Variants of a helical minibinder against a Kocuria DUF2383 protein

The starting design is a 64-residue minibinder that lays two helices across a mostly helical face of its target, a DUF2383 domain-containing protein from Kocuria.

Target sequence: MSEQVETGGTAGARLQGDKLEAYMLGHYMGALSGVRLFDEAARTWAGTAYEDRFARFVREIQDDIGHLETMLDRLGATRRRIAKGLGTATGIASRLNPLSRIRERAGIAAHGELEMLQSLVVAKRSMWVTLLELAPSDPRLDAEELRALEAGAADQYDRLRAVAGETARDRFLTRG

Starting design: NPYEERIDILKGLILFGEVMLQMVLDSGSRSAPAEFLIDAIRRVIRDGRAMLALVKEAQRRANA

Predicted complex (target, then binder):
Amino acid sequence: MSEQVETGGTAGARLQGDKLEAYMLGHYMGALSGVRLFDEAARTWAGTAYEDRFARFVREIQDDIGHLETMLDRLGATRRRIAKGLGTATGIASRLNPLSRIRERAGIAAHGELEMLQSLVVAKRSMWVTLLELAPSDPRLDAEELRALEAGAADQYDRLRAVAGETARDRFLTRG
Amino acid sequence: NPYEERIDILKGLILFGEVMLQMVLDSGSRSAPAEFLIDAIRRVIRDGRAMLALVKEAQRRANA
């Protein structure tokens, strides 16, 4: 790639680009796995009062991934190896029968899933904050876009926390 | 098998967490963004391992 030759002016700025790429690709790997967990949650909560909330989460997370992909493309980052790995996992998962998952929304796995989703959103927000700190030094990073993504992650966290709190009473007060 | 798909997802998220934690710790950065990420990632790993154990146990009981 001729981009390696260009690493702009200074070696310091160029070198931080390599670390930035690895950091963002790590988060991209997590985002691809994370959207699968959001999809699973949407199936778990289908037919409940929470259905529309999870449909919105899925759309927002997919949109966030699109933003990250565009940023990675602007940075010249190579995503091929991560996409190959995800494609294999997705193919396996698509053969599973999802109907039995509908019956799990009241179970302890559903609660742990909500907590995991909250933690993933926190990790994603950390990436947006980190990129926002770098935007003044790298014109390929759009500060306005990153501020919106960070605010969106904060809102996603609050809404996930609300679902977890609202459903916790039903989950932990069942007396078998 | 719904348990197998969930197990696969959880293993992927644990791996994500382990890779990211190692990357941040190797950087030596203890800035506020790095500490925030470390805390979140440790939660992903811990909660992922706990949930993985629960799902595997549920799978075992369902198959008994």
């Amino acid at each position: 790639m001729s981009e390696q030759v260009e690493t702009g002016g200074t070696a310091g700025a160029r070198l931080q680009g390599d670390k930035l790429e690895a950091y963002m690709l790590g988060h991209y790997m997590g985002a691809l796995s994370g959207v699968r967990l959001f999809d699973e949650a949407a199936r778990t909560w289908a037919g409940t009062a929470y259905e529309d909330r999870f449909a919105r989460f899925v759309r927002e997370i997919q949109d966030d991934i699109g933003h990250l992909e565009t940023m990675l493309d602007r940075l010249g980052a190579t995503r091929r190896r991560i996409a190959k790995g995800l494609g294999t996992a997705t193919g396996i998962a698509s053969r599973l029968n999802p109907l039995s998952r509908i019956r799990e929304r009241a179970g302890i796995a559903a609660h742990g899933e909500l907590e995991m989703l909250q933690s993933l959103v926190v990790a994603k927000r950390s990436m947006w904050v980190t990129l926002l700190e770098l935007a003044p030094s790298d014109p390929r990073l759009d500060a306005e876009e990153l501020r919106a993504l960070e605010a969106g992650a904060a809102d996603q966290y609050d809404r996930l926390r609300a679902v977890a709190g609202e459903t916790a009473r039903d989950r932990f007060l069942t007396r078998g | 098998n719904p348990y197998e798909e969930r197990i696969d997802i959880l293993k992927g998220l644990i791996l994500f967490g382990e890779v990211m934690l190692q990357m941040v710790l190797d950087s030596g950065s203890r800035s506020a963004p790095a500490e925030f990420l470390i805390d979140a990632i440790r939660r992903v790993i811990r909660d992922g391992r706990a949930m993985l154990a629960l799902v595997k146990e549920a799978q075992r009981r369902a198959n008994a």

Every structure and binding outcome here comes from prediction, and none has been measured.

On the binder's first helix, Ile9, Leu13, Phe16, Met20 and Met23 form a nonpolar stripe that follows the target from Leu37 back to Ala22. Near the start of that helix, binder Glu5 pairs with target Arg43, binder Asp8 with target Arg36, and binder Arg6 with target Glu40, Glu104 and Glu113. The second helix sets its Leu37, Ala40, Val44 and Met51 along the target's stretch from Gly112 to Ser126. Edits always refer to the binder, and each is made on the baseline, the best design up to that round.

1. With Pro2→Arg/Arg43→Leu, predicted affinity falls sharply. In the starting design, Pro2 at the tip of the first helix grazes target Ser100 and Glu104, while the binder's Arg43, on the second helix, only brushes target Ser119. The variant cannot be placed on the target with confidence. Such light contacts do not explain so large a loss, and neither edit can be singled out. The starting design remains the baseline.

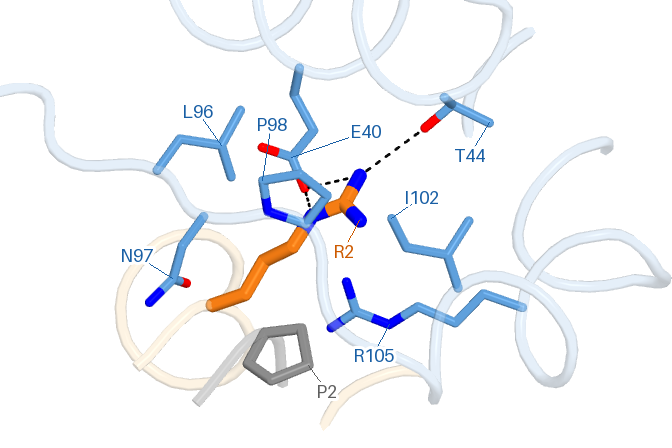
Pro2→Arg, with the old side chain in gray, the new one in orange and target residues, including Leu96, Pro98 and Ile102, in blue. In every panel, a dashed line is a polar contact in that particular model; some don't hold up in repeat predictions, and the text doesn't count them.

2. Glu5→Trp brings a large decrease in predicted affinity and is dropped. Glu5, on the first helix, forms a salt bridge with target Arg43 while lying close to the like charge of target Glu40. With tryptophan there, no reliable binding arrangement emerges. A bulky, uncharged ring is probably a poor match for this charged patch.

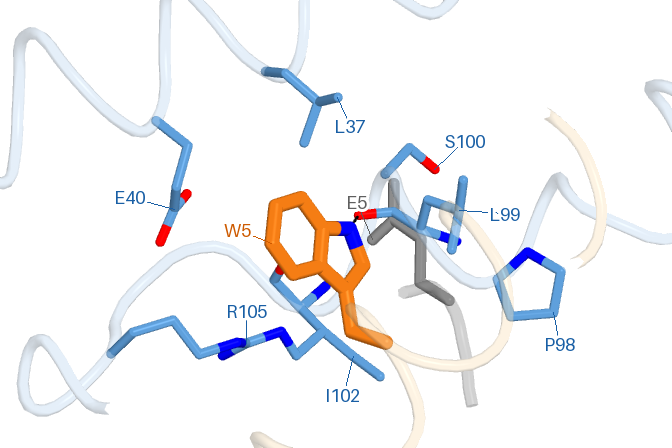
Glu5→Trp, shown with target residues including Leu37, Glu40, Leu99 and Arg105.

3. Leu37→Gly raises predicted affinity by a wide margin. The binder's leucine, on the second helix, rests against target Tyr23, His27, Ala123 and Ser126, whereas glycine just skims Ser126. Elsewhere, binder Phe36 gains contact with target Arg125, binder Glu5 switches its salt bridge from target Arg43 to Arg36, and binder Leu13 loses target Leu37. Glycine usually costs a helix some stability, so a plausible reading is that the leucine acts as a wedge and its removal lets the binder seat better. This variant becomes the baseline.

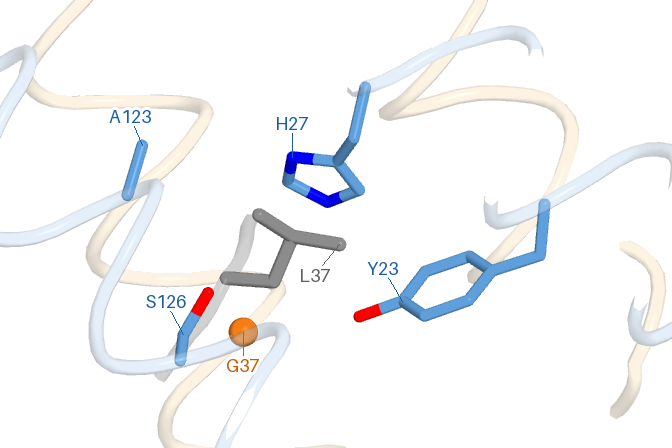
The binder's Leu37→Gly edit opposite target Tyr23, His27, Ala123 and Ser126.

4. Tyr3→His leaves predicted affinity about where it was. Tyr3, early in the first helix, leans on target Ile102, and histidine finds no lasting partner. That contact therefore seems to contribute little. The baseline keeps tyrosine.

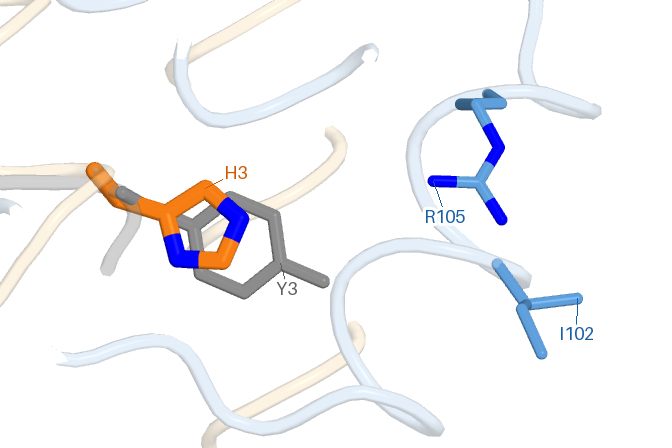
Tyr3→His near target Ile102 and Arg105.

5. After Val44→Phe, predicted affinity falls steeply. Val44 sits midway along the second helix, against target Ser119 and Leu120, and the phenylalanine variant yields no trustworthy model of the complex. The likely reason is that the helices approach too closely here to admit an aromatic ring. Valine stays.

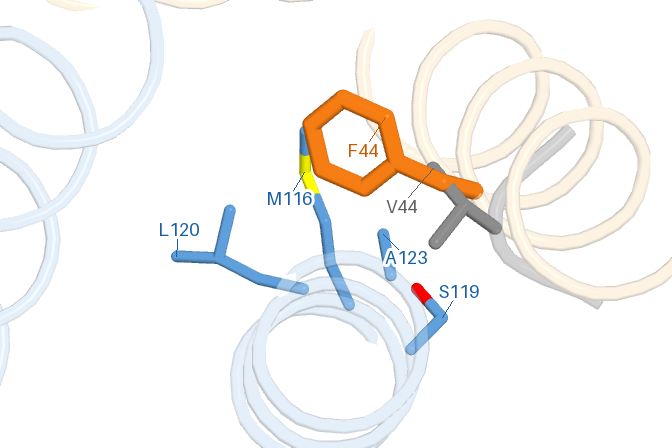
Val44→Phe facing target Met116, Ser119, Leu120 and Ala123.

6. With Glu5→Arg/Met51→Tyr, predicted affinity increases. On the first helix, Arg5 turns the like-charge encounter with target Glu40 into a salt bridge, though it gives up the pairing with target Arg36 and lies near the positive target Arg43. On the second, Tyr51 keeps methionine's contacts with target Gly112, Glu113 and Met116, extends to target Leu37 and Ala109, and hydrogen bonds to Glu113. Binder Leu13 and Val24 also pick up target Gly30 and Tyr23 respectively, while binder Leu54 leaves target Ile108. Both edits make chemical sense, but their shares of the gain cannot be separated. Both are carried into the new baseline, alongside Gly37.

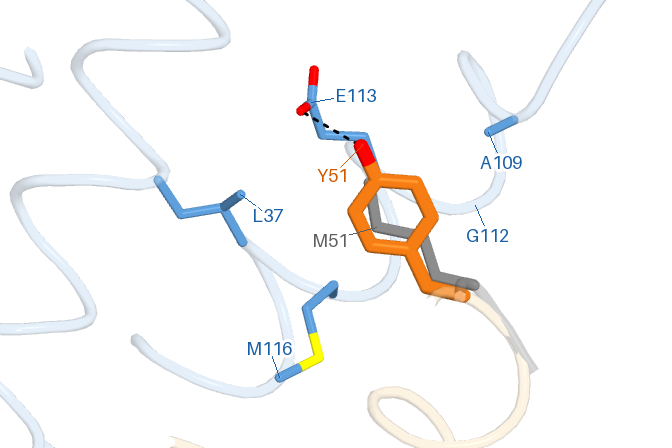
Met51→Tyr among target Leu37, Ala109, Gly112, Glu113 and Met116.

7. Arg6→Leu/Phe36→Glu makes predicted affinity decrease. In the baseline, Arg6 on the first helix forms salt bridges with target Glu104 and Glu113, hydrogen bonds to target Thr44 and lies against target Glu40. Leucine makes only glancing contact with target Leu37, Glu40 and Arg103. Phe36 on the second helix covers target Val122, Arg125, Ser126 and Val129, whereas glutamate scarcely reaches Ser126. Binder Tyr51 also loses its hydrogen bond to target Glu113. A polar network and a patch of aromatic packing disappear together, so either or both could be responsible, and neither edit is kept.

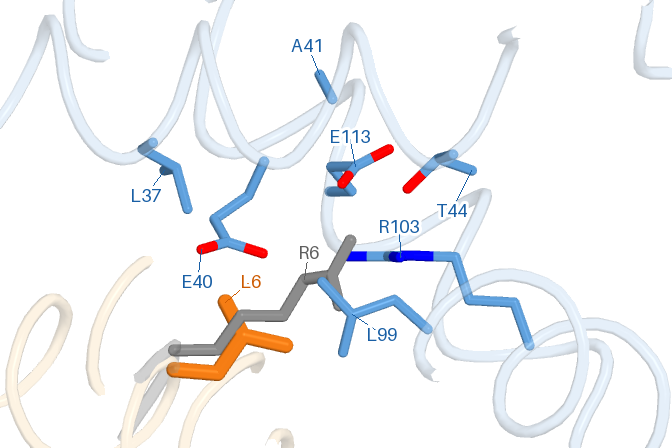
Arg6→Leu with target residues including Glu40, Thr44, Arg103 and Glu113.

8. For Phe16→Leu/Val44→Ile, predicted affinity is essentially unchanged. On the first helix, Phe16 lies over target Gly30, and leucine meets target Met29 instead. Ile44 retains valine's contacts with target Ser119 and Leu120 and adds Met116 and Ala123, while binder Asp47 stops packing against Ser119. Taken with round 5, this suggests that position 44 has room for an extra methyl group, though not a ring. The baseline stands.

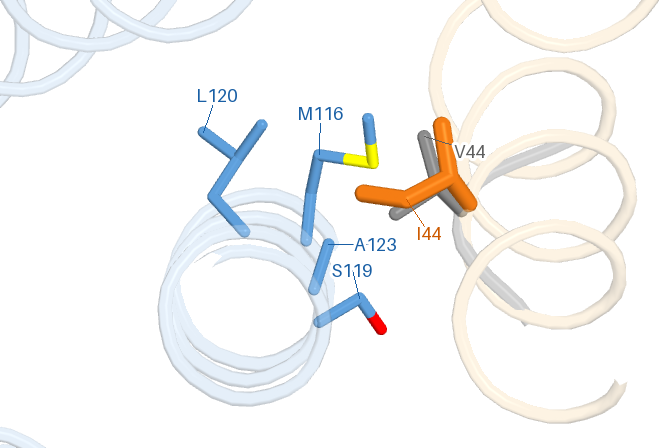
Val44→Ile facing target Met116, Ser119, Leu120 and Ala123.

9. Arg30→Asn has no appreciable effect on predicted affinity. The residue lies in the loop joining the binder's helices, and neither side chain holds a steady contact with the target, which presumably explains why the lost charge matters so little. Arginine is retained.

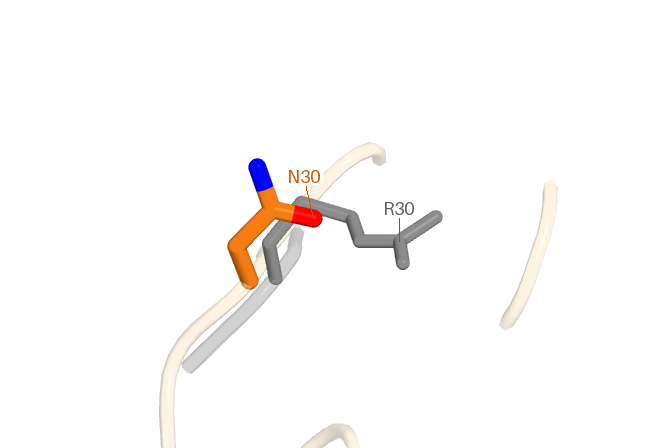
Arg30→Asn, with no target residue near enough to be drawn.

10. With Met20→His, predicted affinity holds level. Histidine occupies the methionine's place on the first helix, against target Tyr23, Gly26 and His27, and adds a hydrogen bond to His27. Farther off, binder Tyr51 loses target Leu37 and binder Leu54 loses target Ala109. The new bond may do no more than repay the cost of taking a polar ring out of water. Met20 stays in the baseline.

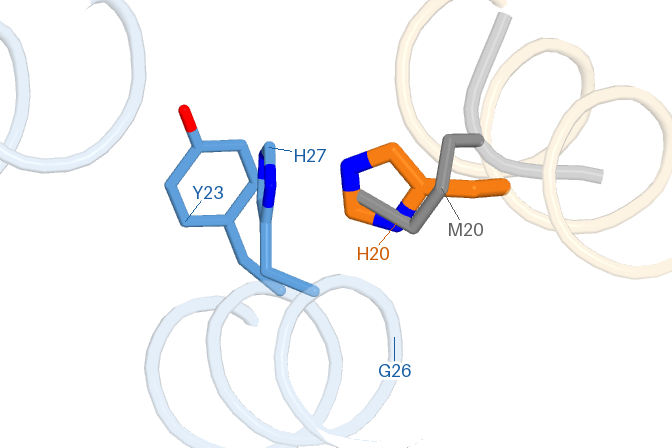
Met20→His beside target Tyr23, Gly26 and His27.

11. Tyr51→His gives much the same predicted affinity as the baseline. The smaller ring still lies on target Gly112 and Glu113 and hydrogen bonds to the latter, but no longer reaches target Leu37, Ala109 or Met116. Binder Arg6, meanwhile, gains packing against Glu113. Tyrosine's wider reach thus appears dispensable, at least when a hydrogen-bonding ring remains. The edit is not carried forward.

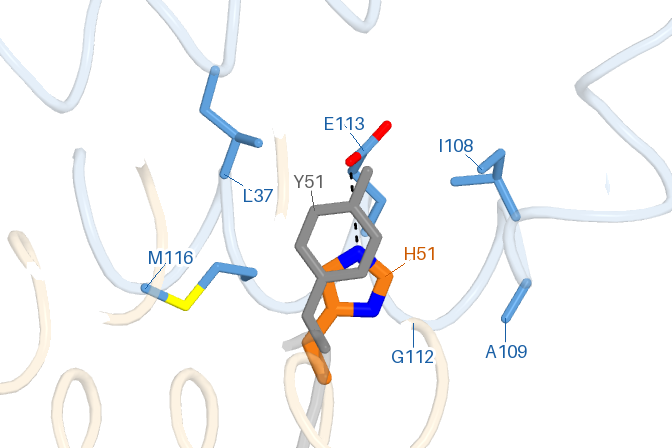
Tyr51→His with target residues including Ala109, Gly112, Glu113 and Met116.

12. On Asp8→Gly/Leu10→Phe, both in the first helix, predicted affinity falls a long way. Glycine forfeits the salt bridge from Asp8 to target Arg36. Phe10 keeps leucine's contact with target Met116 and adds target Leu37, but binder Leu13, Val24 and Asp47 lose their packing against target Gly30, Tyr23 and Ser119 respectively. The missing charge pair, a more flexible helix or a ring that props the interface open could each contribute, and this round cannot distinguish them. Both edits are discarded.

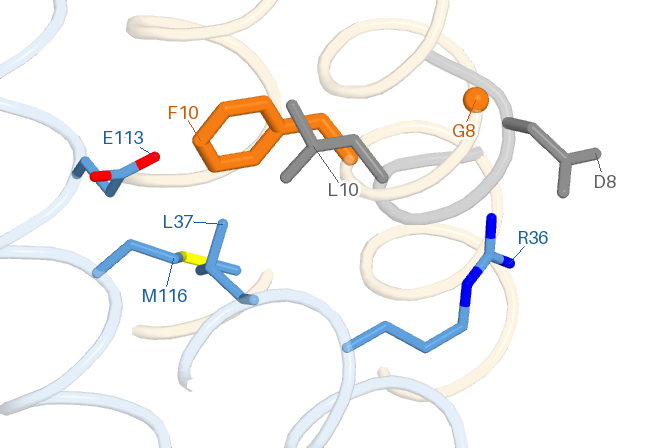
Asp8→Gly/Leu10→Phe with target Arg36, Leu37, Glu113 and Met116.

13. Pro33→Ala/Asp47→Asn leaves predicted affinity roughly steady. At the start of the second helix, alanine touches target Val129 and Glu133 just as proline does. Farther along, asparagine preserves aspartate's hydrogen bond to target Ser119, though not its packing there, and binder Tyr51 slips off target Leu37 and Met116. Each replacement seems to do enough of its predecessor's job, and the baseline is unchanged.

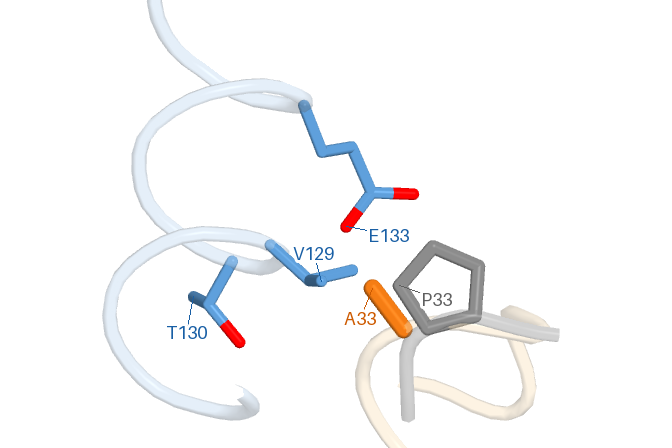
Pro33→Ala next to target Val129, Thr130 and Glu133.

14. Gly37→Leu restores the starting residue, and predicted affinity decreases greatly. Where glycine hardly meets target Ser126, leucine presses against Ser126 and Thr130. Contacts then give way on both binder helices: Arg6 loses its salt bridge to target Glu104, Leu13 leaves target Gly30, and Phe36 leaves target Val122. This mirrors round 3 in a different background and supports the inference that bulk here gains local contact at the expense of the overall fit. Glycine stays.

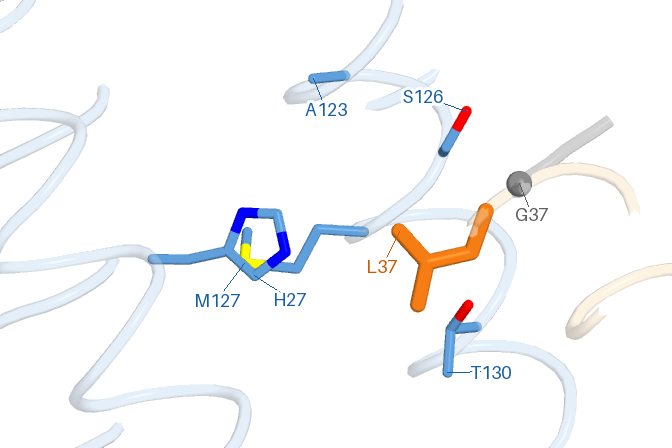
The binder's Gly37→Leu edit opposite target His27, Ala123, Ser126, Met127 and Thr130.

15. With Asp47→Asn alone, predicted affinity shows no real change. As in round 13, the hydrogen bond to target Ser119 survives while the packing against it lapses, and binder Tyr51 loses target Leu37. A serine hydroxyl can partner either an amide or a carboxylate, so the charge at this second-helix position looks unnecessary. The baseline keeps aspartate.

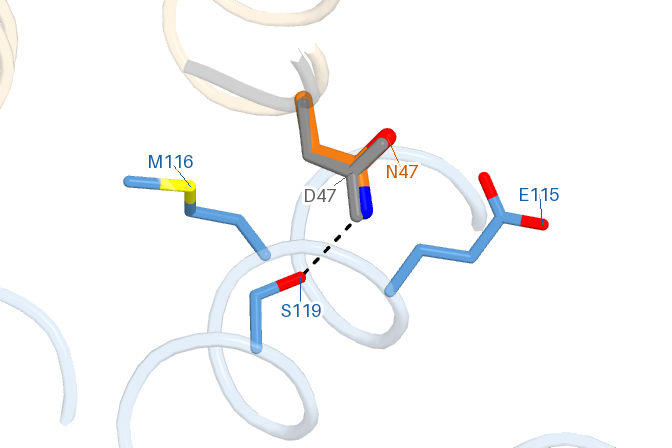
Asp47→Asn near target Glu115, Met116 and Ser119.

16. Ser27→Arg/Phe36→Val causes predicted affinity to fall. Ser27, at the end of the first helix, has only a faint contact with target Val5, and arginine makes none that persists. Val36 gives up the phenylalanine's whole footprint on target Val122, Arg125, Ser126 and Val129, and binder Pro33 also loses Val129. Since round 7 likewise removes Phe36, the missing ring is a reasonable suspect, but neither round changes it alone. The baseline stands.

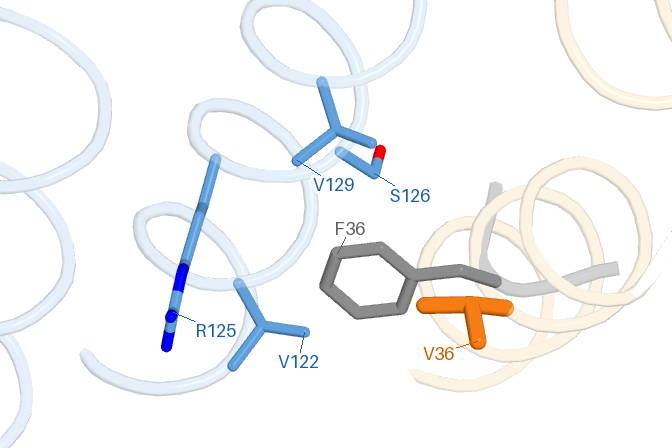
Phe36→Val with target Val122, Arg125, Ser126 and Val129.

The best design overall is the baseline set in round 6, which carries Glu5→Arg/Leu37→Gly/Met51→Tyr. Its predicted affinity is far higher than that of the starting design, and its interface is modelled with confidence.

Final design: NPYERRIDILKGLILFGEVMLQMVLDSGSRSAPAEFGIDAIRRVIRDGRAYLALVKEAQRRANA

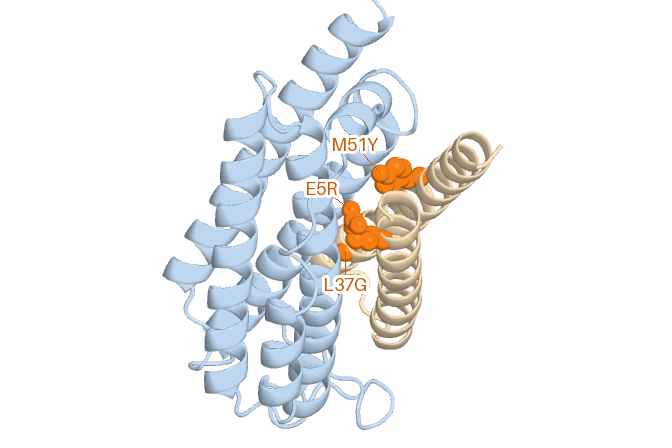
The whole final complex, with the target in pale blue, the binder in pale orange and the side chains that differ from the start as orange spheres.

Against this target, the predictions favor two closely seated helices, with small side chains where the fit appears tight. The clearest preference is for glycine over leucine at binder position 37, opposite target Ser126, which holds in both directions. Binder position 44 suits a compact branched residue, valine or isoleucine, against target Ser119 and Leu120. A broad ring appears useful at binder position 36, over target Val122 to Val129, although that evidence comes from paired edits. The first helix supplies a nonpolar stripe through Ile9, Leu13, Phe16, Met20 and Met23, with leucine tolerated at 16 and histidine at 20, and the rest untested.

Around this core, the favored design matches the target's charges, with binder Arg5 facing target Glu40, binder Arg6 facing target Glu104 and Glu113, and binder Asp8 facing target Arg36, though none of these pairings is tested in isolation. Tyrosine or histidine at binder position 51 provides a hydrogen bond to target Glu113, and aspartate or asparagine at 47 provides one to target Ser119. In the binder, the predictions argue against leucine at 37, phenylalanine at 44 and tryptophan at 5. They also disfavor the combinations Pro2→Arg/Arg43→Leu and Asp8→Gly/Leu10→Phe, and both pairs that remove Phe36. Extra local contact is no guarantee of higher predicted affinity, so a larger side chain is best judged by what happens to the rest of the interface.